A binder for this site on Armadillo repeat-containing protein 8 from Pyramimonas obovata must recognize two kinds of surface at once. Helices present leucines, a proline and a tyrosine beside charged side chains, while a loop near the N-terminus mixes nonpolar groups with exposed backbone. The chemical problem is to cover the nonpolar surface without stripping water from polar groups that find no new partner.

The target sequence is: MQQNPIALQAPVEPLVKLLRTGDVEEKSYAARALRSLAGNPSEKVAIVRAGAVDPLLELLRTADAPGKAAAAGALGSLIGNNASRGIIARAGAVDPLTQLTRTGNTMGRACATKALVHLNAPHHVK

The starting binder is a nanobody (VHH) of 114 residues: QVQLVESGGGLVQAGGSLRLSCAASGSISKFFAMGWYRQAPGKQRELVAAIYPFIGTKYADSVKGRFTLSRDNAKNTVYLQMNSLKPEDTAVYYCNVLFEGLYWGQGTQVTVSS

The predicted pose of the binder on its target:
């Protein structure tokens, strides 16, 4: 029996589609689900490859306070992978995350702070 | 933490029906996925059915058309309606949810006699 997180067959592609095309509630759900899935390193790669970064950044810029917190949390979880860090930085994550540390709700400020720490983490061998 | 309690299992003859329930200790509207797995004697645990809010419901091929997964947010309960049961459906059925992590119930026995 596998005890791998894939036991529920996480639907990465449908979640990213919902993140792009959903209403406010649906986008917030998709961001929170993607954050939860990104706890697994192999899911981080799949989520980035499915094109989640740009719509997460859009949600970070345009959503209400809970949606911004969800987007920042998802981005923070994805940044913990060195390959994804560069992609997310080049997509322009620093400015909206920095703004969220100032203007967000409690969860949003915490998530944005953690995401920025991950973006600034040095490249080095463990 | 999420606590899950399954009920509704039992002994039934082939062709019969059972309804499994999974009561959660918190609001199921917050869960990213909810579903049922089963494990028959000597076999690996397999997915039976799962609900993904805003996306839809997935079923194992072996149960499509016979099983229906549903939820009642007011009761924080997920249901599995099992119709046209076959001896091959005999297994322990486990409720499973995705929230801040994966959570499992203790399981409920379903036995289908021929």
């Amino acid at each position: 029996m596998q005890q791998n997180p894939i036991a529920l067959q996480a639907p990465v592609e449908p979640l990213v589609k919902l993140l792009r095309t959903g209403d406010v509630e649906e986008k917030s759900y998709a961001a929170r689900a993607l954050r939860s899935l990104a706890g697994n390193p192999s899911e981080k790669v799949a989520i980035v490859r499915a094109g989640a970064v740009d719509p997460l950044l859009e949600l970070l810029r345009t959503a209400d306070a809970p949606g911004k917190a969800a987007a920042a949390g998802a981005l923070g979880s994805l940044i913990g992978n060195n390959a994804s860090r560069g992609i997310i930085a080049r997509a322009g994550a620093v400015d909206p995350l920095t703004q969220l540390t100032r203007t967000g709700n409690t969860m949003g400020r915490a998530c944005a702070t953690k995401a920025l720490v991950h973006l600034n983490a040095p490249h080095h061998v463990k | 933490q999420v606590q899950l309690v399954e009920s509704g299992g039992g002994l039934v003859q082939a062709g019969g029906s059972l309804r499994l329930s999974c009561a959660a200790s918190g609001s199921i509207s917050k869960f990213f996925a909810m579903g049922w797995y089963r494990q028959a004697p000597g076999k690996q645990r397999e997915l039976v059915a799962a609900i993904y809010p805003f996306i839809g419901t997935k079923y194992a091929d072996s149960v499509k058309g016979r099983f229906t997964l549903s939820r009642d947010n007011a009761k924080n309960t997920v249901y599995l309606q099992m119709n046209s049961l076959k001896p091959e459906d005999t297994a322990v059925y486990y409720c499973n949810v995705l929230f801040e992590g994966l959570y499992w119930g203790q399981g409920t026995q379903v036995t289908v006699s021929s």

All structures and binding outcomes here are computed predictions, not measurements. Residues are numbered sequentially along each chain, not by an antibody scheme. Each step applies its mutations to the baseline, the best design so far, and is judged against it.

For the first variant, F32Y/V97M, we would expect binding on par with the baseline's. The binder's F32, in CDR1, lies against target residues Y29, R32, A33 and S36 and makes a backbone hydrogen bond to Y29. Tyrosine preserves all of this, and its hydroxyl adds no new bond. Position 97 in CDR3 has no lasting contact with the target as either valine or methionine. Neither mutation is kept.

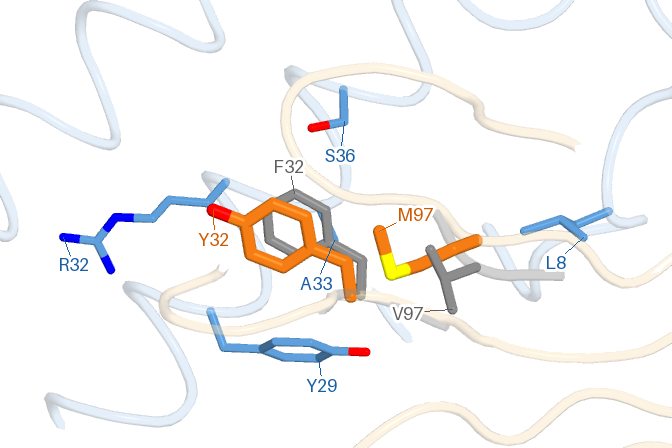
F32Y/V97M near target L8, Y29, R32, A33 and S36, with old side chains in gray, new ones in orange and target residues in blue. Each close-up shows one of several predicted models, with close polar atoms joined by dashes; the text counts only contacts that most of the models share.

Carrying F32W/P53R, the binder is predicted to form a weaker interaction than the baseline does. Its P53, in CDR2, normally rests on target Y29 and hydrogen bonds to it through the backbone, so both mutated positions serve the same tyrosine. Two larger side chains may crowd that ring, but the variant has no reliably modelled pose in which to check this. The baseline is unchanged.

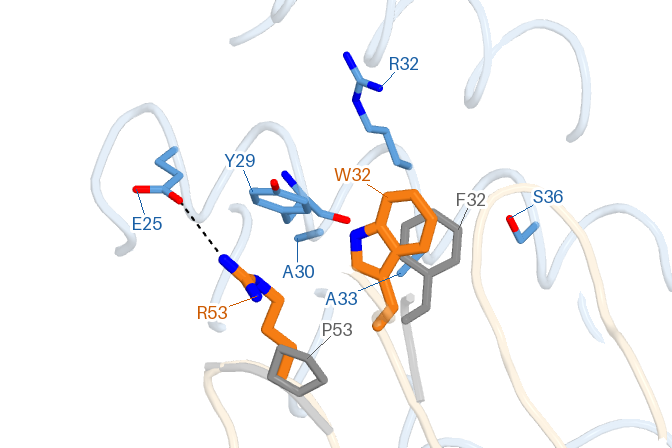
F32W/P53R with target E25, Y29, R32, A33 and S36.

The next step evaluates F32I/Y52G, and this binder is computed to bind more weakly. Isoleucine puts a branch close to the CDR1 backbone, while glycine removes the CDR2 ring that covers target P11. Aromatic faces pair well with proline rings, so that loss is a plausible cost. The variant cannot be placed with confidence, however, and either mutation could be responsible. Both are discarded.

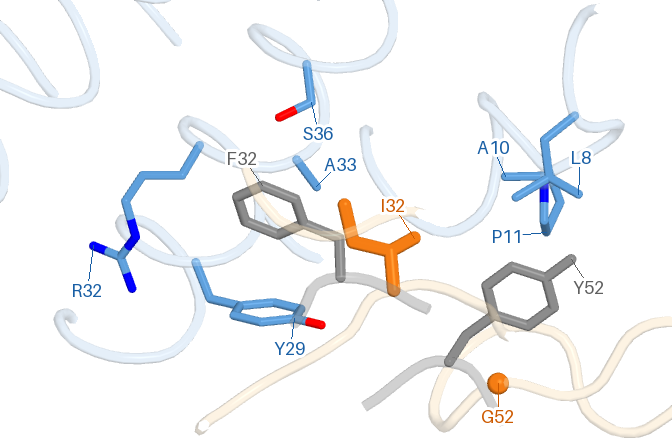
F32I/Y52G with target P11, Y29, R32, A33 and S36.

Here P53V/F54W lowers predicted binding. In the baseline, the binder's F54 lies among target L18, E25, E26 and Y29, next to the contact that P53 makes with Y29. Valine releases the backbone constraint of proline, and tryptophan needs more room than phenylalanine. Either could disturb the fit of CDR2, though no dependable pose emerges to show how. The starting design stays.

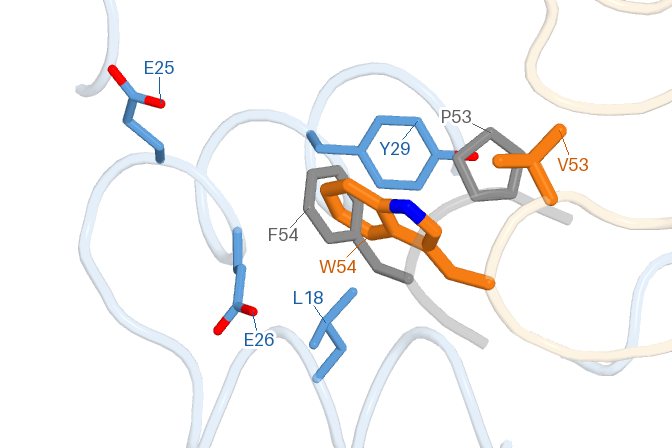
P53V/F54W with target L18, E25, E26 and Y29.

F99V/L102Q, both in CDR3, seems to leave modelled affinity intact. The binder's residue 99 bonds to target S36 through its backbone, which valine does just as phenylalanine did. Q102 settles against target L8, which leucine only grazed, and the binder's G101 gains a backbone hydrogen bond to S36. These added contacts bring no evident advantage, and the pair is not retained.

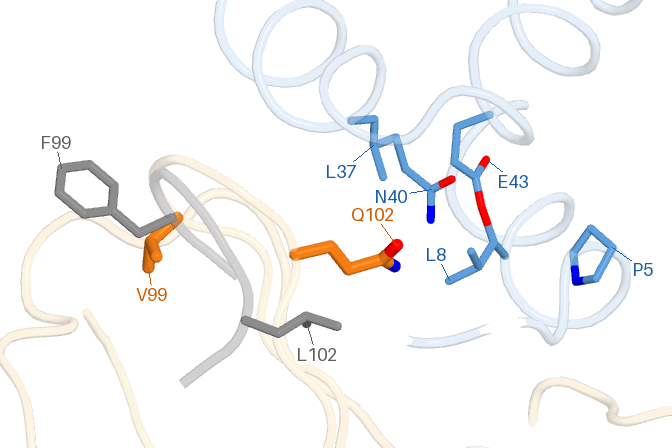
F99V/L102Q with target P5, L8, L37, N40 and E43.

The N96T/L102R mutant looks like an improvement in predicted binding. At the base of CDR3, N96 has no steady partner on the target, whereas T96 meets target L8, a leucine that threonine's methyl group should suit better than an amide does. Binder position 102 merely trades a glancing contact with target L8 for one with target L37. The new packing at 96 is an attractive explanation, but the two effects are not separated. Both mutations enter the baseline.

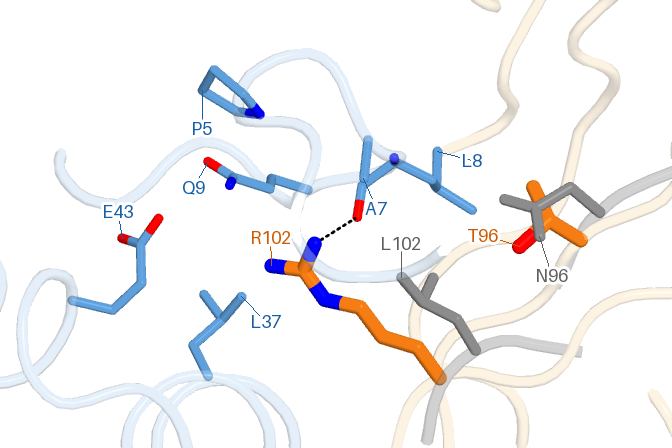
N96T/L102R with target P5, A7, L8, Q9, L37 and E43.

For the F32L/R102W variant, we would expect stronger binding than the new baseline's. The binder's L32 keeps the backbone bond to target Y29 and the packing with Y29, R32 and A33, giving up only S36. W102 lies against target L8, and the framework residue W104 gains a contact with target N4. Fuller coverage of the target's N-terminal loop may account for the gain, although leucine could also contribute. The pair is carried forward.

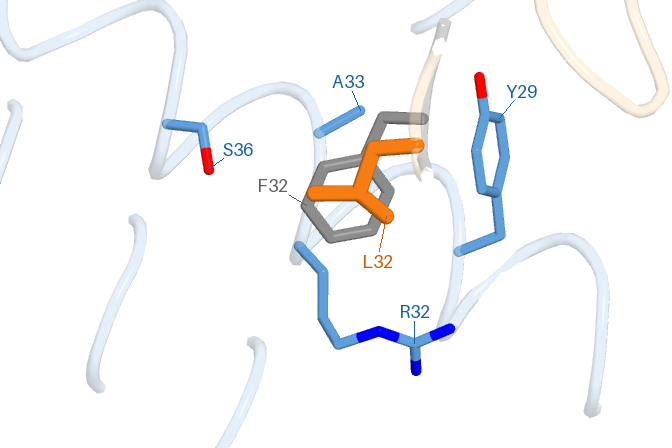
F32L with target Y29, R32, A33 and S36.

With Y52F/G101V, the binder forms a modelled interaction that matches the baseline's. F52 covers target P11 as tyrosine did, which suggests that the hydroxyl is dispensable, and V101 in CDR3 finds no regular partner, just as glycine found none. Elsewhere the binder's K58 gains a hydrogen bond to the backbone of target Q9, while W104 loses target N4. The baseline stands.

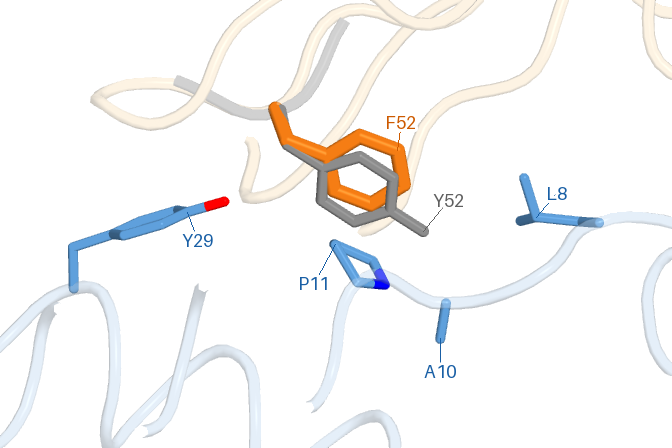
Y52F with target L8, A10, P11 and Y29.

Evaluated next, I55P/F99Y is predicted to bind far more weakly. I55 in CDR2 normally supplies an aliphatic surface to target P14 and L15, and F99 supplies its backbone bond to target S36. Tyrosine could in principle keep that bond, whereas proline shortens the reach of position 55 and removes a backbone NH. Suspicion therefore falls on proline, but without a trustworthy pose this remains an inference. Neither mutation is kept.

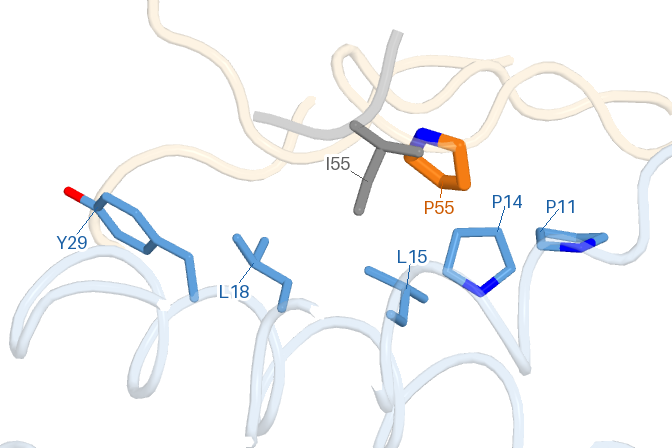
I55P with target P11, P14, L15, L18 and Y29.

In this step F54Y/I55F sharply lowers computed binding. The binder's Y54 retains target E26 and Y29 and exchanges E25 for L18, while F55 extends from target P14 and L15 to P11 and L18 as well. The contacts alone do not explain the loss. The added hydroxyl may be costly to bury, or the adjacent rings may fit poorly together. Touching more residues is no guarantee of a better interface, and the pair is dropped.

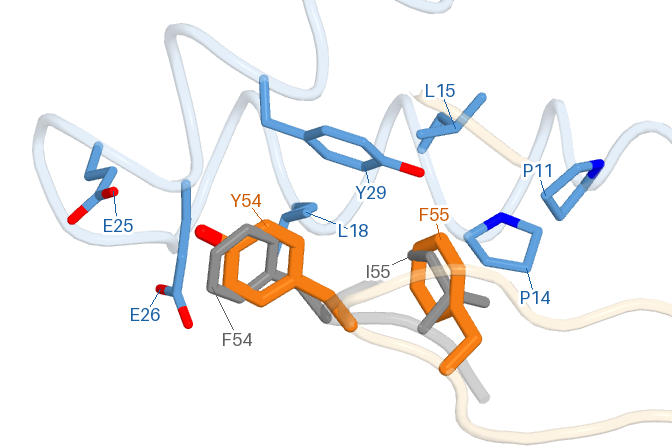
F54Y/I55F with target P11, P14, L15, L18, E25, E26 and Y29.

Y52V/K58H seems to diminish predicted affinity greatly. V52 still reaches target P11 and also touches target Y29, but it has no flat face to offer the proline. Further along CDR2, K58 hydrogen bonds to target Q9 in the baseline, and the shorter histidine makes no stable contact. Loss of the ring, the bond or both may loosen the hold on the target's loop. The baseline is retained.

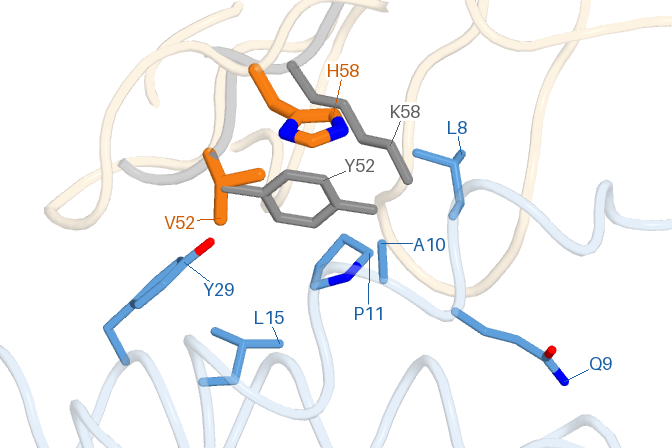
Y52V/K58H with target L8, Q9, A10, P11, L15 and Y29.

The M34V/W102R mutant looks like an advance in modelled binding. Position 34 in CDR1 has no persistent target contact before or after, so any effect is probably indirect, perhaps through the seating of the loop. R102 packs against target L8 as tryptophan did, a role open to arginine's long hydrocarbon stem. Around them, the binder's W104 moves from target N4 to L8, framework L47 meets target Q9, and K58 bonds to the Q9 backbone.

Both mutations join the baseline. Since exchanging arginine and tryptophan at 102 accompanies a gain in either direction, the partner mutations F32L and M34V may matter more, though neither is tested alone.

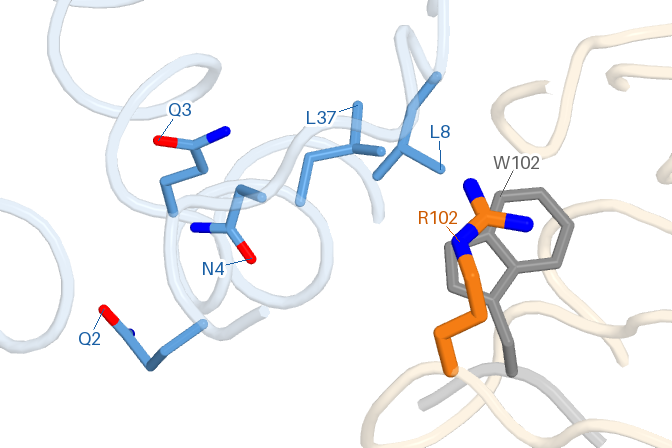
W102R with target Q2, Q3, N4, L8 and L37.

For L32D/E100S, binding is expected to be level with the baseline's. The binder's D32 forms a salt bridge with target R32, touches A33 and keeps the backbone bond to Y29, but no longer packs against that tyrosine. In CDR3, S100 bonds through its backbone to target S36, which glutamate only brushed, and G101 does likewise. Meanwhile F99 loses its own bond to S36, and I55 loses target L18. The polar gains seem to be offset by lost contacts and the cost of shedding water. The pair is not adopted.

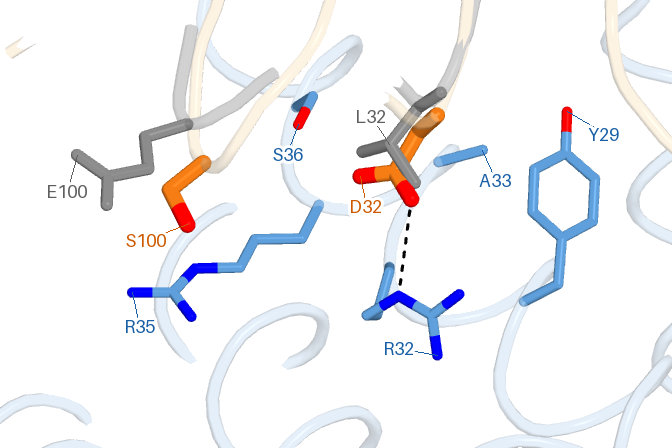
L32D/E100S with target Y29, R32, A33, R35 and S36.

Bearing Y52W/P53W, the binder forms a predicted interaction far weaker than the baseline's. W52 keeps target P11 and adds target A10 and L37, while W53 retains both the packing and the backbone bond with target Y29. Nothing in these contacts accounts for the decline. Two neighboring indoles may strain CDR2, particularly once proline no longer shapes it. Both mutations are set aside.

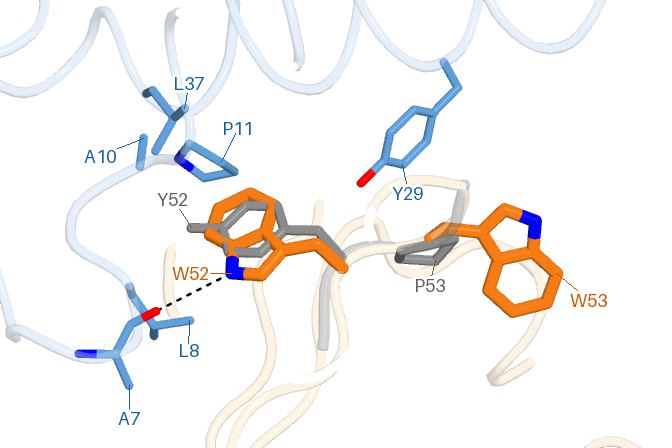
Y52W/P53W with target A10, P11, Y29 and L37.

On evaluation, F54L/F99P is computed to bind much more weakly. Leucine removes the binder's ring from target E25, E26 and Y29, and proline constrains the CDR3 backbone just where it bonds to target S36. The earlier tolerance of valine at 99 need not extend to a residue that alters the main chain. No convincing pose is available to separate these possibilities, and the baseline holds.

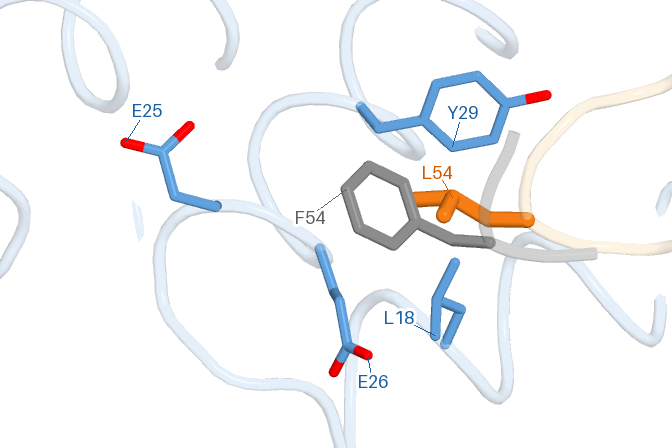
F54L with target L18, E25, E26 and Y29.

Here I55A/K58L reduces predicted binding. In the current baseline, I55 spans target P11, P14, L15 and L18, whereas alanine reaches only L15. L58 cannot replace lysine's hydrogen bond to the backbone of target Q9 and only skims Q9 and P11. Nonpolar packing and a polar link are lost together, so either may contribute. Neither mutation is kept.

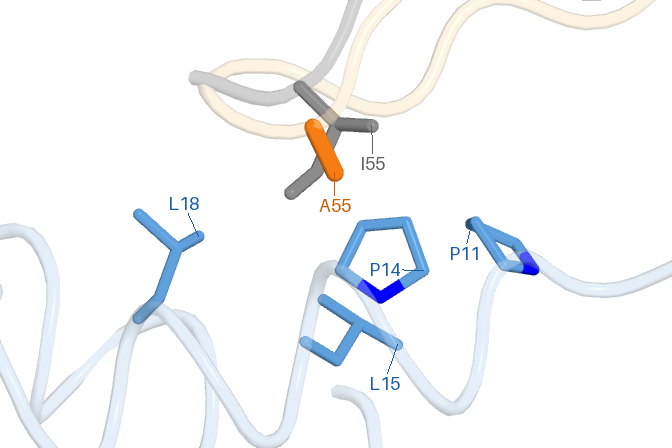
I55A with target P11, P14, L15 and L18.

Y52N/I55A appears to diminish modelled affinity severely. The same truncation at binder position 55 now comes with a small polar amide in place of the ring on target P11, and the variant has no well-defined pose. The loss is larger than with I55A/K58L, which is consistent with an important role for the ring at 52. The baseline remains as it is.

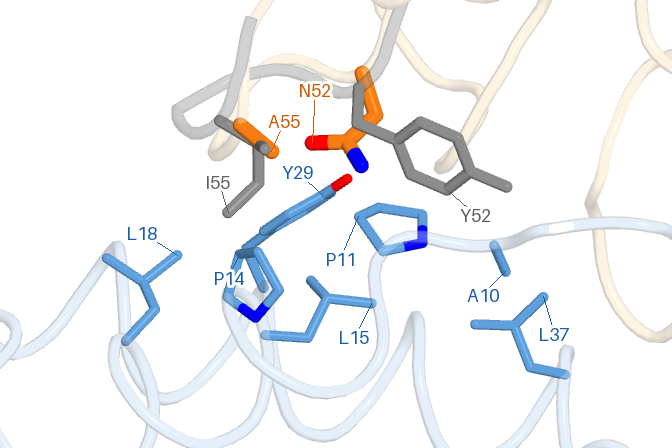
Y52N/I55A laid onto the earlier design's pose, with target P11, P14, L15, L18 and Y29.

The best design overall is the baseline established by M34V/W102R. It differs from the start by F32L/M34V/N96T/L102R, is predicted to bind far better, and has a confidently modelled interface.

Its sequence is: QVQLVESGGGLVQAGGSLRLSCAASGSISKFLAVGWYRQAPGKQRELVAAIYPFIGTKYADSVKGRFTLSRDNAKNTVYLQMNSLKPEDTAVYYCTVLFEGRYWGQGTQVTVSS

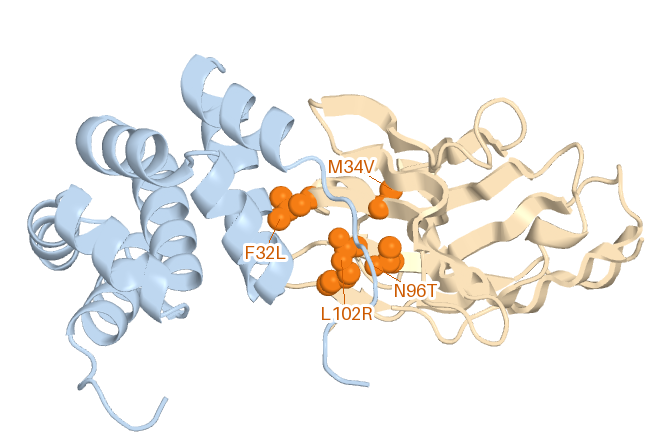
The whole final complex, with the target in pale blue, the binder in pale orange and the side chains that differ from the start as orange spheres.

For this target, the predictions favor a closely fitted, largely nonpolar CDR2. It has tyrosine or phenylalanine at 52 on target P11, proline at 53 on target Y29, phenylalanine at 54 beside target E25, E26 and Y29, and isoleucine at 55 across target P11, P14, L15 and L18. Lysine at 58 adds a hydrogen bond to the backbone of target Q9. Apart from the step containing Y52F, every step that alters these positions lowers predicted binding, so both enlarging and trimming them are disfavored, although paired mutations leave the individual costs uncertain.

The predictions allow more freedom elsewhere. Binder position 32 keeps its backbone bond to target Y29 as phenylalanine, tyrosine, leucine or aspartate, with leucine in the best design. In CDR3, L98 covers target S36 and L37, and position 99 bonds to S36 as phenylalanine or valine. Each predicted gain coincides with new contact to target L8, whether from T96, residue 102 or W104, and in the best design the framework residues Y37, Q44 and L47 also engage that loop. What the predictions favor, then, is preserving the shape of CDR2 while improving the packing around the target's N-terminal loop, without assuming that a bigger ring or an extra salt bridge will help.